A nanobody against an anti-sigma factor antagonist

The starting design is a nanobody that lays its long CDR3 loop across a largely helical face of the target, an anti-sigma factor antagonist from a Rhodocyclaceae bacterium. All structures and effects described here come from computer predictions of the interface, not from measurement.

Target sequence: MNVSTSTRDTVATIRLQGRFDFSVHREFREAVKSAVSASAVREIEIDLSAVSYMDSSALGMLLLSRENAATERKTVVLVRPAENVRQVLEVANFHKLFTIR

Starting design: QVQLQESGGGLVQAGGSLRLSCAASGNTSIIGKMGWYRQAPGKERELVASISRGGSTNYADSVKGRFTISRDNAKNTVYLQMNSLKPEDTAVYYCAAGPAFLDFPPEFSPDFVLYWGQGTQVTVSS

Predicted structure:
């Protein structure tokens, strides 16, 4: 499982690769904290295109990132989930909470 | 946003009891585990008790057998029944709420707290 970050203009992108479960919570939380703290950043993209598996703890970590970003008036967007990941997000009604592109 | 409102603190003699309440309001669908922390003067804030949406509880060793946490999901309210109070229980008690779906890990680390209450003072005198 890998977490990498890049920033372009006002958008920080956090790319996740592999299994998105609780084992990566520290790396994910630190990436979100860095993006939320960056003064130029207005939008945080969570790139799910390389995520092969996502469990319920990942859903909670996504909620935490959304609320943490909101305290600094920043938005979190979920991008490019594969079909299996998209189904998990839809069952949890995340399409009502996040923009998913 | 979610707001947490605490009530029930106060002054009580050693051996007495208090019941704290914490009502969550706002977008409560994103709230999962809830609990109570406390902070005595000059000490770090410590977890007292936590409870998941499913009712699974966790207690600090110092309060086991004396304190009981419970939860009414319909009212989005968590309660802490504190019995056999001791002067060392004197602290500001803070309600805490974490995100939905993250009931794991069981210890309810402060790193996973989304919302804190403003705190309610509990003072136990001899």
């Amino acid at each position: 499982m890998n977490v990498s970050t890049s920033t372009r203009d006002t958008v920080a992108t956090i790319r996740l690769q592999g299994r998105f479960d609780f084992s990566v919570h520290r790396e994910f939380r630190e990436a979100v904290k860095s993006a939320v703290s960056a003064s130029a950043v207005r939008e945080i993209e969570i790139d799910l295109s390389a995520v092969s598996y996502m469990d319920s703890s990942a859903l909670g970590m996504l909620l935490l990132s959304r609320e943490n970003a909101a305290t600094e008036r920043k938005t979190v967007v979920l991008v490019r989930p594969a079909e299996n990941v998209r189904q998990v997000l839809e069952v949890a009604n995340f399409h009502k909470l996040f923009t998913i592109r | 946003q979610v707001q947490l409102q605490e009530s029930g603190g106060g002054l009580v003699q050693a051996g007495g009891s208090l019941r704290l309440s914490c009502a969550a309001s706002g977008n409560t669908s994103i709230i999962g585990k809830m609990g109570w922390y406390r902070q005595a003067p000059g000490k770090e804030r410590e977890l007292v008790a936590s409870i998941s949406r499913g009712g699974s509880t966790n207690y600090a060793d110092s309060v086991k057998g004396r304190f009981t946490i419970s939860r009414d999901n319909a009212k989005n309210t968590v309660y802490l029944q504190m019995n056999s109070l001791k002067p060392e229980d004197t602290a500001v008690y803070y309600c805490a709420a974490g995100p939905a779906f993250l009931d794991f890990p069981p210890e309810f680390s402060p790193d996973f707290v989304l919302y804190w209450g403003q705190g309610t003072q509990v003072t136990v005198s001899s």

Numbering is sequential along each chain, with no antibody scheme. Binder Pro99, Phe101, Leu102 and Leu114, with Ile30 of CDR1, cover a mostly nonpolar patch around target Gly60, Leu63 and Leu64. Binder Leu102, Pro105 and Phe112 gather around target Phe22. Binder Asp111 forms a salt bridge with target Arg29, and binder Tyr115 a hydrogen bond with target Glu67.

The first design carries A100L and F101G. Ala100 grazes target Gly60 and Leu63, while Phe101 rests on target Ser56, Leu59, Leu63 and Phe94. Predicted affinity rises sharply. Leu100 now presses against target Leu63, and Gly101 only brushes target Ser56 and Ser57. Leucine may replace some of the ring's packing while glycine lets the loop settle, though their effects cannot be separated. This becomes the working design, on which further mutations are made and against which they are judged.

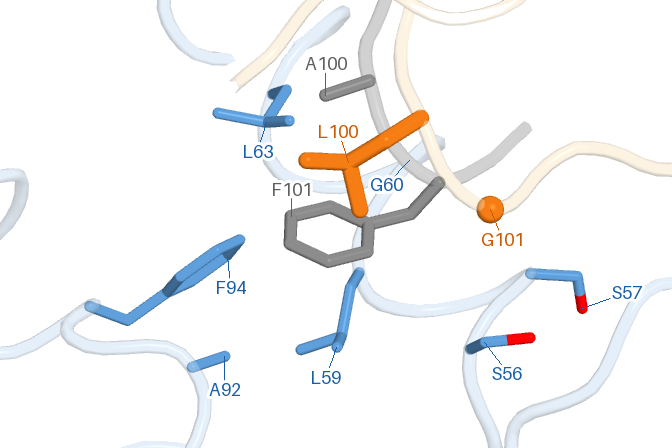
F101G and A100L near target Ser56, Leu59, Leu63 and Phe94, with old side chains gray, new ones orange and target residues blue. These views use one predicted model apiece and draw its polar contacts as dashes; some don't hold up in repeat predictions, and the text doesn't count them.

F104L and D111N alter a ring lying against target Phe22 and the partner of target Arg29. The design underperforms badly in silico. No reliable pose emerges, perhaps because neutral asparagine cannot keep the salt bridge, although the lost ring may also matter.

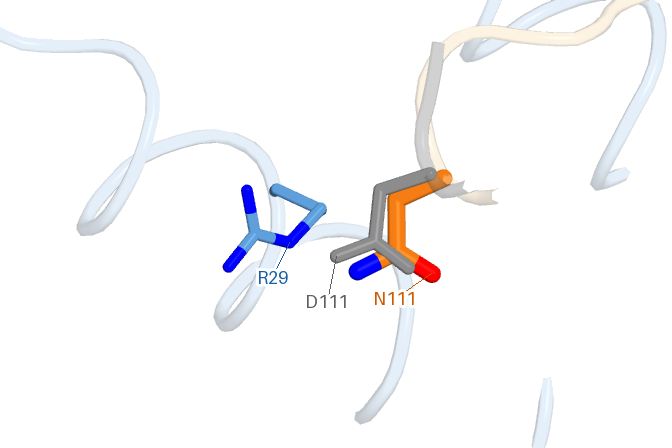
D111N beside target Arg29, overlaid on the earlier pose.

F104Y changes the same neighbor of target Phe22, and V113Q a residue that skims target Leu64. The pair is predicted to be very harmful. Gln113 still skims that leucine, but Tyr104 has no lasting contact and binder Leu100 loses its hold on target Leu63. The added polar groups may shift the loop.

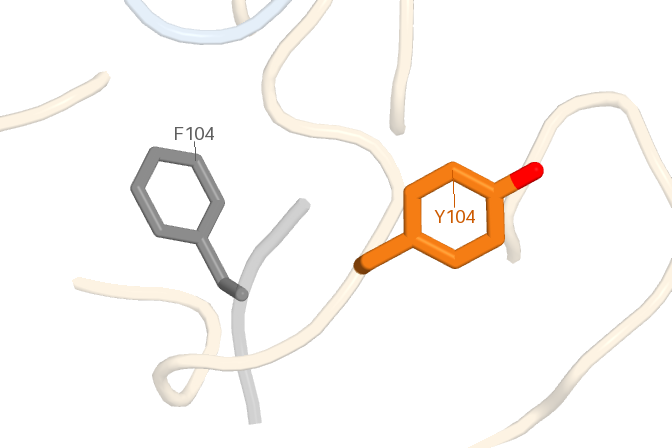
F104Y, with the old binder overlaid on the new pose.

Next come P99A, V113D, L114P and Y115F. Pro99 covers target Gly60, Leu63 and Leu64, and the other three line target Leu64 and Glu67. The set is predicted to destabilize the complex greatly, and the binder's placement becomes uncertain. A charge beside a leucine and a proline in the backbone could each disturb this stretch.

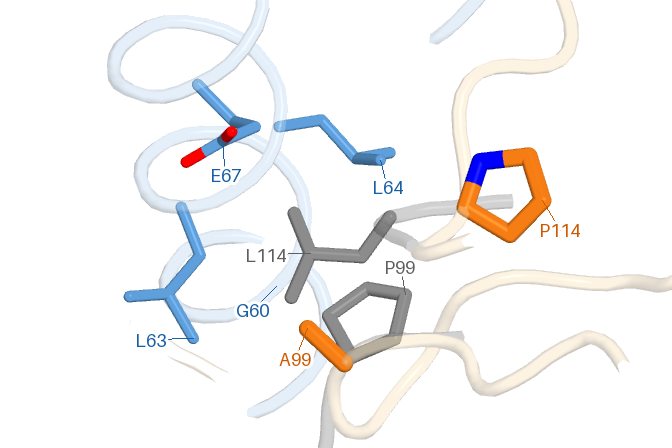
P99A and L114P overlaid on the earlier pose, near target Leu63, Leu64 and Glu67.

D111G and Y115L replace the partners of target Arg29 and Glu67. Predicted affinity falls steeply. The new contacts cannot be assigned, but neither replacement has a polar side chain to offer these charged residues.

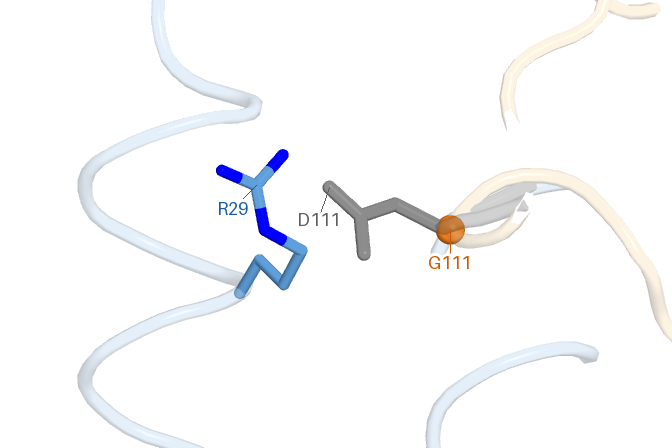
D111G and target Arg29, in an overlay on the earlier pose.

P99S, G101S, D111Q and Y115N span the interface, at residues touching target Leu63, Ser56, Arg29 and Glu67, respectively. They are expected to reduce affinity greatly. No clear pose remains, plausibly because nonpolar packing and a charge pair are given up together.

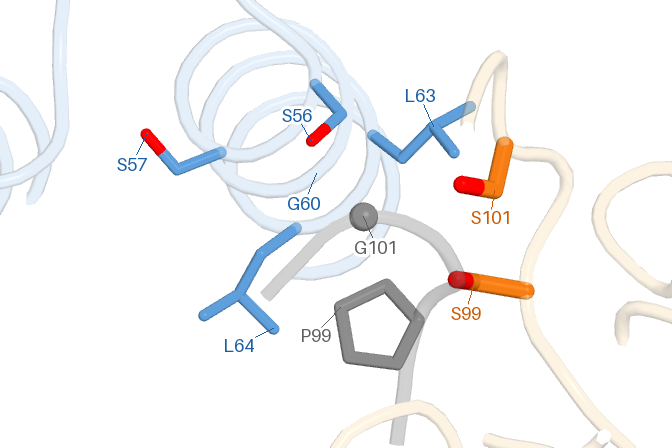
P99S and G101S with target Ser56, Ser57, Gly60, Leu63 and Leu64.

G101T and L102K act where Gly101 skirts target Ser56 and Ser57, and Leu102 sits among target Phe22, Ser57 and Gly60. In silico, the design falls far short of the working design and lacks a dependable pose. Threonine may crowd the turn, and lysine would bring charge into a largely nonpolar site.

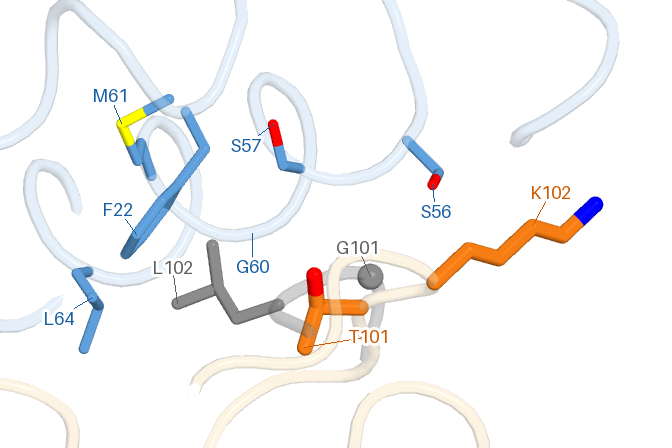
L102K and G101T overlaid on the earlier pose, near target Phe22, Ser57 and Gly60.

P99F, L100D, L102W and L114I remake the residues covering target Gly60, Leu63 and Leu64. The combination is predicted to be highly harmful and leaves the arrangement unresolved. Large rings may not fit so near the helix, and aspartate is a poor partner for leucine.

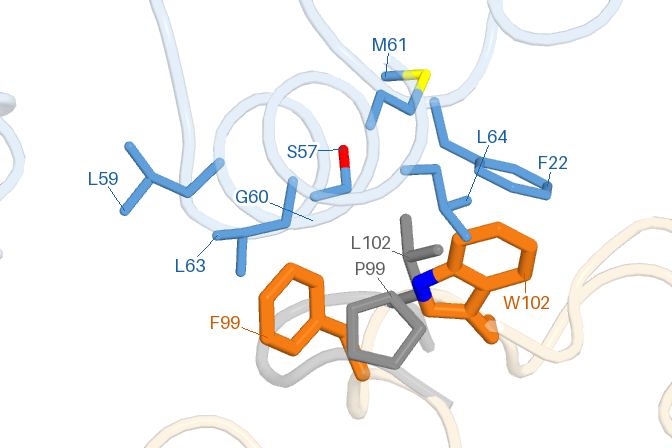
P99F and L102W overlaid on the earlier pose, among target Phe22, Gly60 and Leu63.

N27Y and I30M in CDR1 accompany P99F and L114R. Asn27 grazes target Leu97, Ile30 and Pro99 lean on target Leu63, and Leu114 meets target Leu64 and Glu67. A large fall in predicted affinity follows, with no trustworthy pose. Although arginine could in principle pair with the glutamate, the extra bulk may spoil the fit.

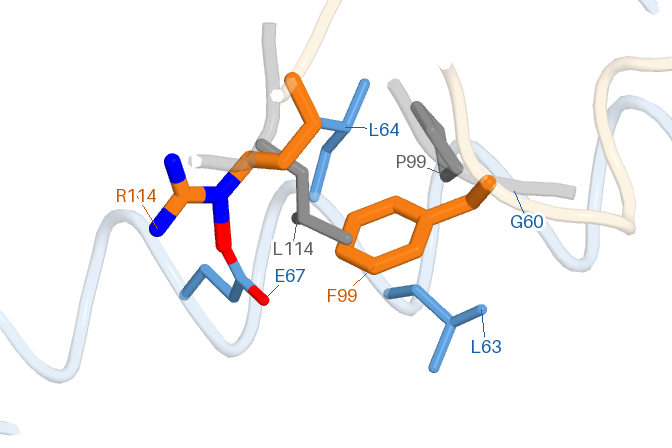
P99F and L114R with target Gly60, Leu63, Leu64 and Glu67.

F104I, D111E, F112V and Y115N change both phenylalanines at target Phe22 and the partners of target Arg29 and Glu67. The complex is predicted to be much less stable, and its geometry is unclear. Glutamate keeps the charge, so its longer reach or the loss of aromatic surface may be responsible.

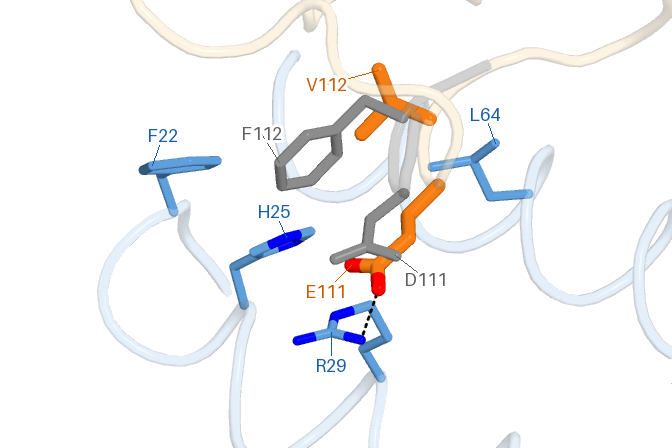
F112V and D111E near target Phe22, His25 and Arg29.

G101T and L114I modify the glycine by target Ser56 and the leucine against target Leu64 and Glu67. This design strongly underperforms in silico and finds no settled position. Both new side chains branch next to the backbone, which the loop may accommodate poorly.

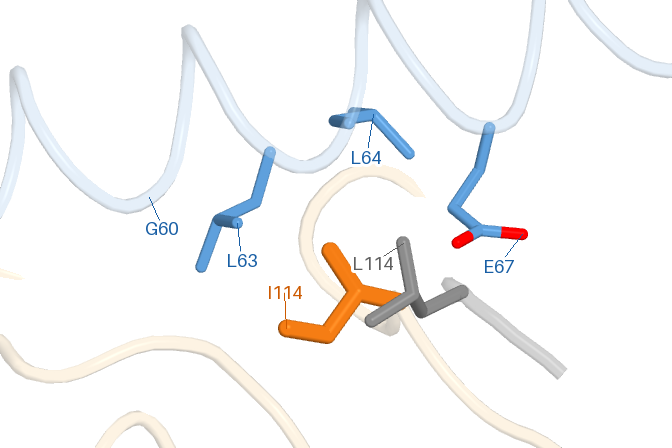
L114I beside target Leu63, Leu64 and Glu67.

In another design, G101H and L102F replace neighbors of target Ser57, F112M the ring on target Phe22 and His25, and V113Y a light contact with target Leu64. Expected affinity drops markedly. Without a reliable pose, crowding by the new rings is only a possible cause.

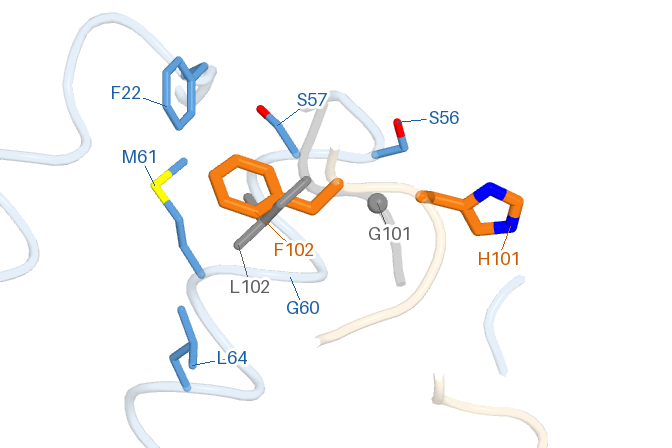
L102F and G101H overlaid on the earlier pose, by target Phe22, Ser56 and Ser57.

L100A and G101F restore the starting residues near target Leu63 and Ser56, while L102A trims a contact with target Phe22 and P110E alters a residue with no regular partner. Together they are predicted to be very harmful. Phe101 regains its packing, reaches target Ala92 and makes a backbone hydrogen bond to target Ser56. However, Ala100 only grazes the target, and Ala102 and Glu110 make no consistent contact. The ring apparently cannot make up for the missing leucines.

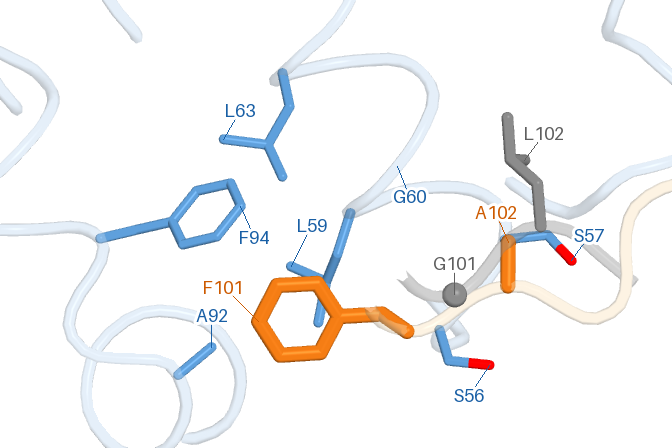
G101F and L102A with target Ser56, Leu59, Leu63, Ala92 and Phe94.

G101F and L102A then appear alone, at the residues by target Ser56 and Phe22, with Leu100 retained. Predicted affinity falls a long way, and the pose is undefined. Alanine probably underfills its site, and Phe101 may compete with Leu100 for room at target Leu63.

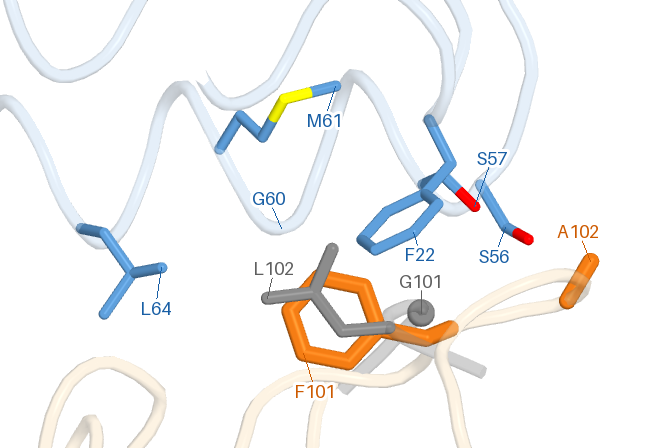
G101F and L102A near target Phe22, Ser57 and Gly60.

P99Y and L114I change residues on target Leu64, and L102M and F112N residues on target Phe22. The four are predicted to destabilize the complex severely. No contacts can be trusted, but a bulky tyrosine at the helix and a polar replacement for Phe112 are plausible liabilities.

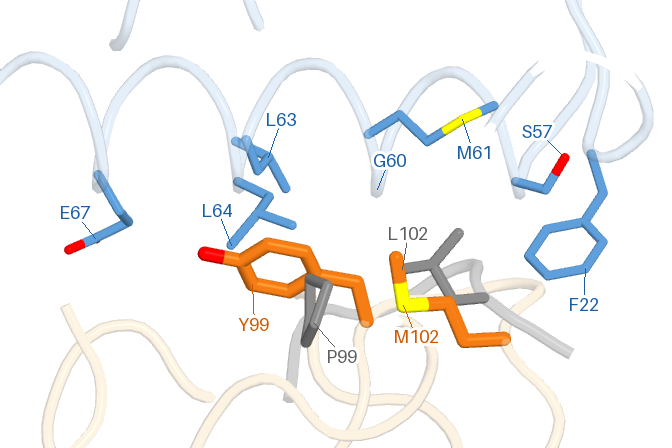
P99Y and L102M among target Phe22, Gly60, Leu63 and Leu64.

S29F, L102M, E107D and S109H follow. Of the old residues, only Leu102 steadily touches the target, at Phe22, Ser57 and Gly60. The design outperforms the working design in silico. Met102 keeps those contacts, Phe29 reaches target Asn93, and Gly101 gains a backbone hydrogen bond to target Ser56, while Asp107 and His109 remain unengaged. The added CDR1 surface or methionine's flexibility may help, though neither is tested alone. All four mutations join the working design.

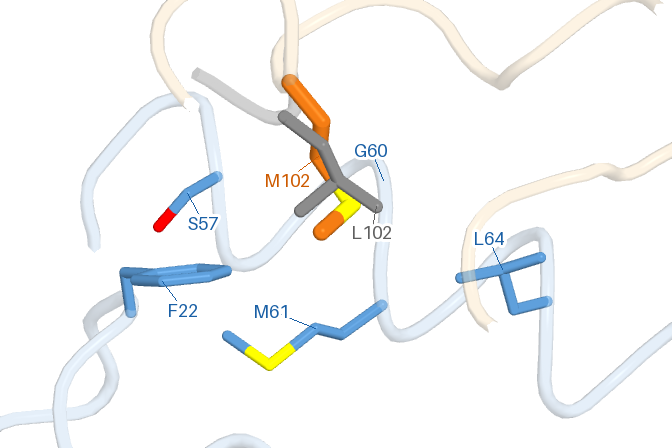
L102M with target Phe22, Ser57, Gly60, Met61 and Leu64.

L100V, G101S, M102Q and V113A are made on this background. Leu100 now lies on target Leu59 and Leu63, and the others meet target Ser56, Phe22 and, lightly, Leu64. The mutations are expected to reduce affinity substantially, and no firm pose results. Shorter or more polar side chains would probably cover the nonpolar patch less well.

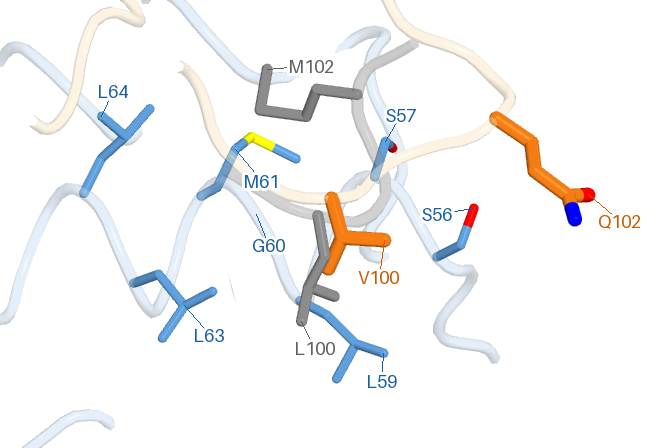
M102Q and L100V overlaid on the earlier pose, near target Phe22, Leu59 and Leu63.

G32F, S56T and P110E change binder residues without stable contacts, and G101F the glycine bonded to target Ser56. The design underperforms by a wide margin in silico, and its placement is doubtful. Phe101 may again crowd Leu100, although the other mutations could also reshape the loops.

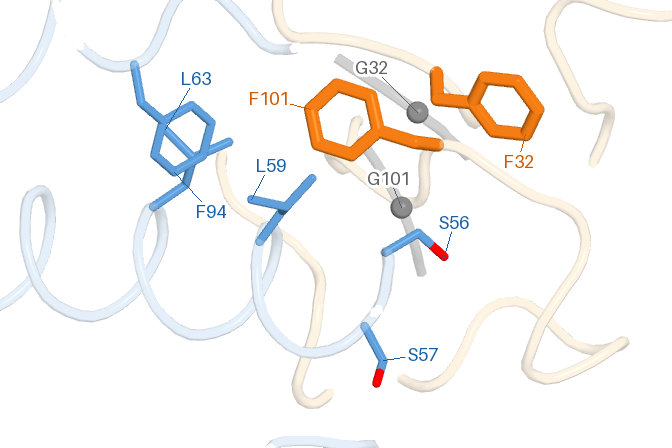
G101F and G32F with target Ser56, Leu59, Leu63 and Phe94.

G101D and D111N alter the hydrogen-bond partner of target Ser56 and the salt-bridge partner of target Arg29. Predicted affinity declines sharply, with no credible pose. Moving the negative charge probably costs the salt bridge while burdening a tight turn.

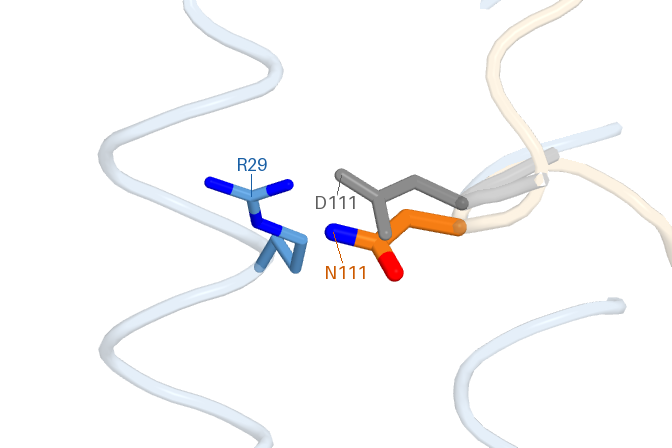
D111N next to target Arg29.

The best design overall carries S29F, A100L, F101G, L102M, E107D and S109H. It far outperforms the starting design in silico, though its interface is predicted with only moderate confidence.

Final design: QVQLQESGGGLVQAGGSLRLSCAASGNTFIIGKMGWYRQAPGKERELVASISRGGSTNYADSVKGRFTISRDNAKNTVYLQMNSLKPEDTAVYYCAAGPLGMDFPPDFHPDFVLYWGQGTQVTVSS

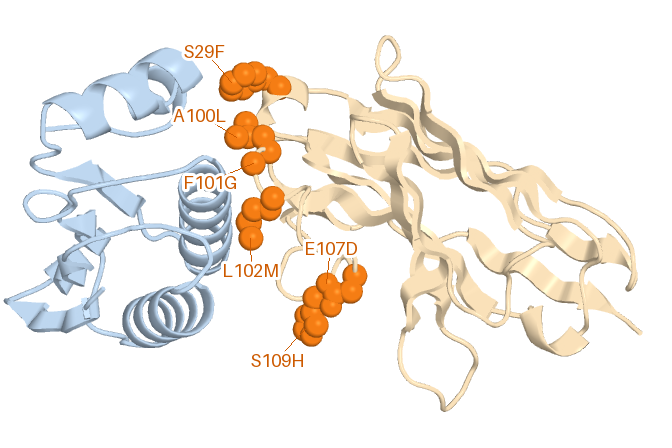
The final complex, with the target pale blue, the binder pale orange and side chains that differ from the start as orange spheres.

The predictions favor a binder that covers target Leu59, Gly60, Leu63 and Leu64 with moderately sized nonpolar side chains, here Ile30, Pro99, Leu100 and Leu114. Beside Leu100 they favor glycine at 101, whose backbone can reach target Ser56. Target Phe22 is best served by methionine or leucine at binder position 102, together with Pro105 and Phe112. Binder Asp111 and Tyr115 answer target Arg29 and Glu67, and a ring at binder position 29 may add useful contact at target Asn93.

Because the mutations come in groups, advice on any one position is an inference. With that limit, the predictions argue against large rings at binder position 99, charged or polar residues at 100 and 102, any side chain at 101 while Leu100 is present, and replacing Phe104, Asp111, Phe112, Leu114 or Tyr115, even with close chemical relatives.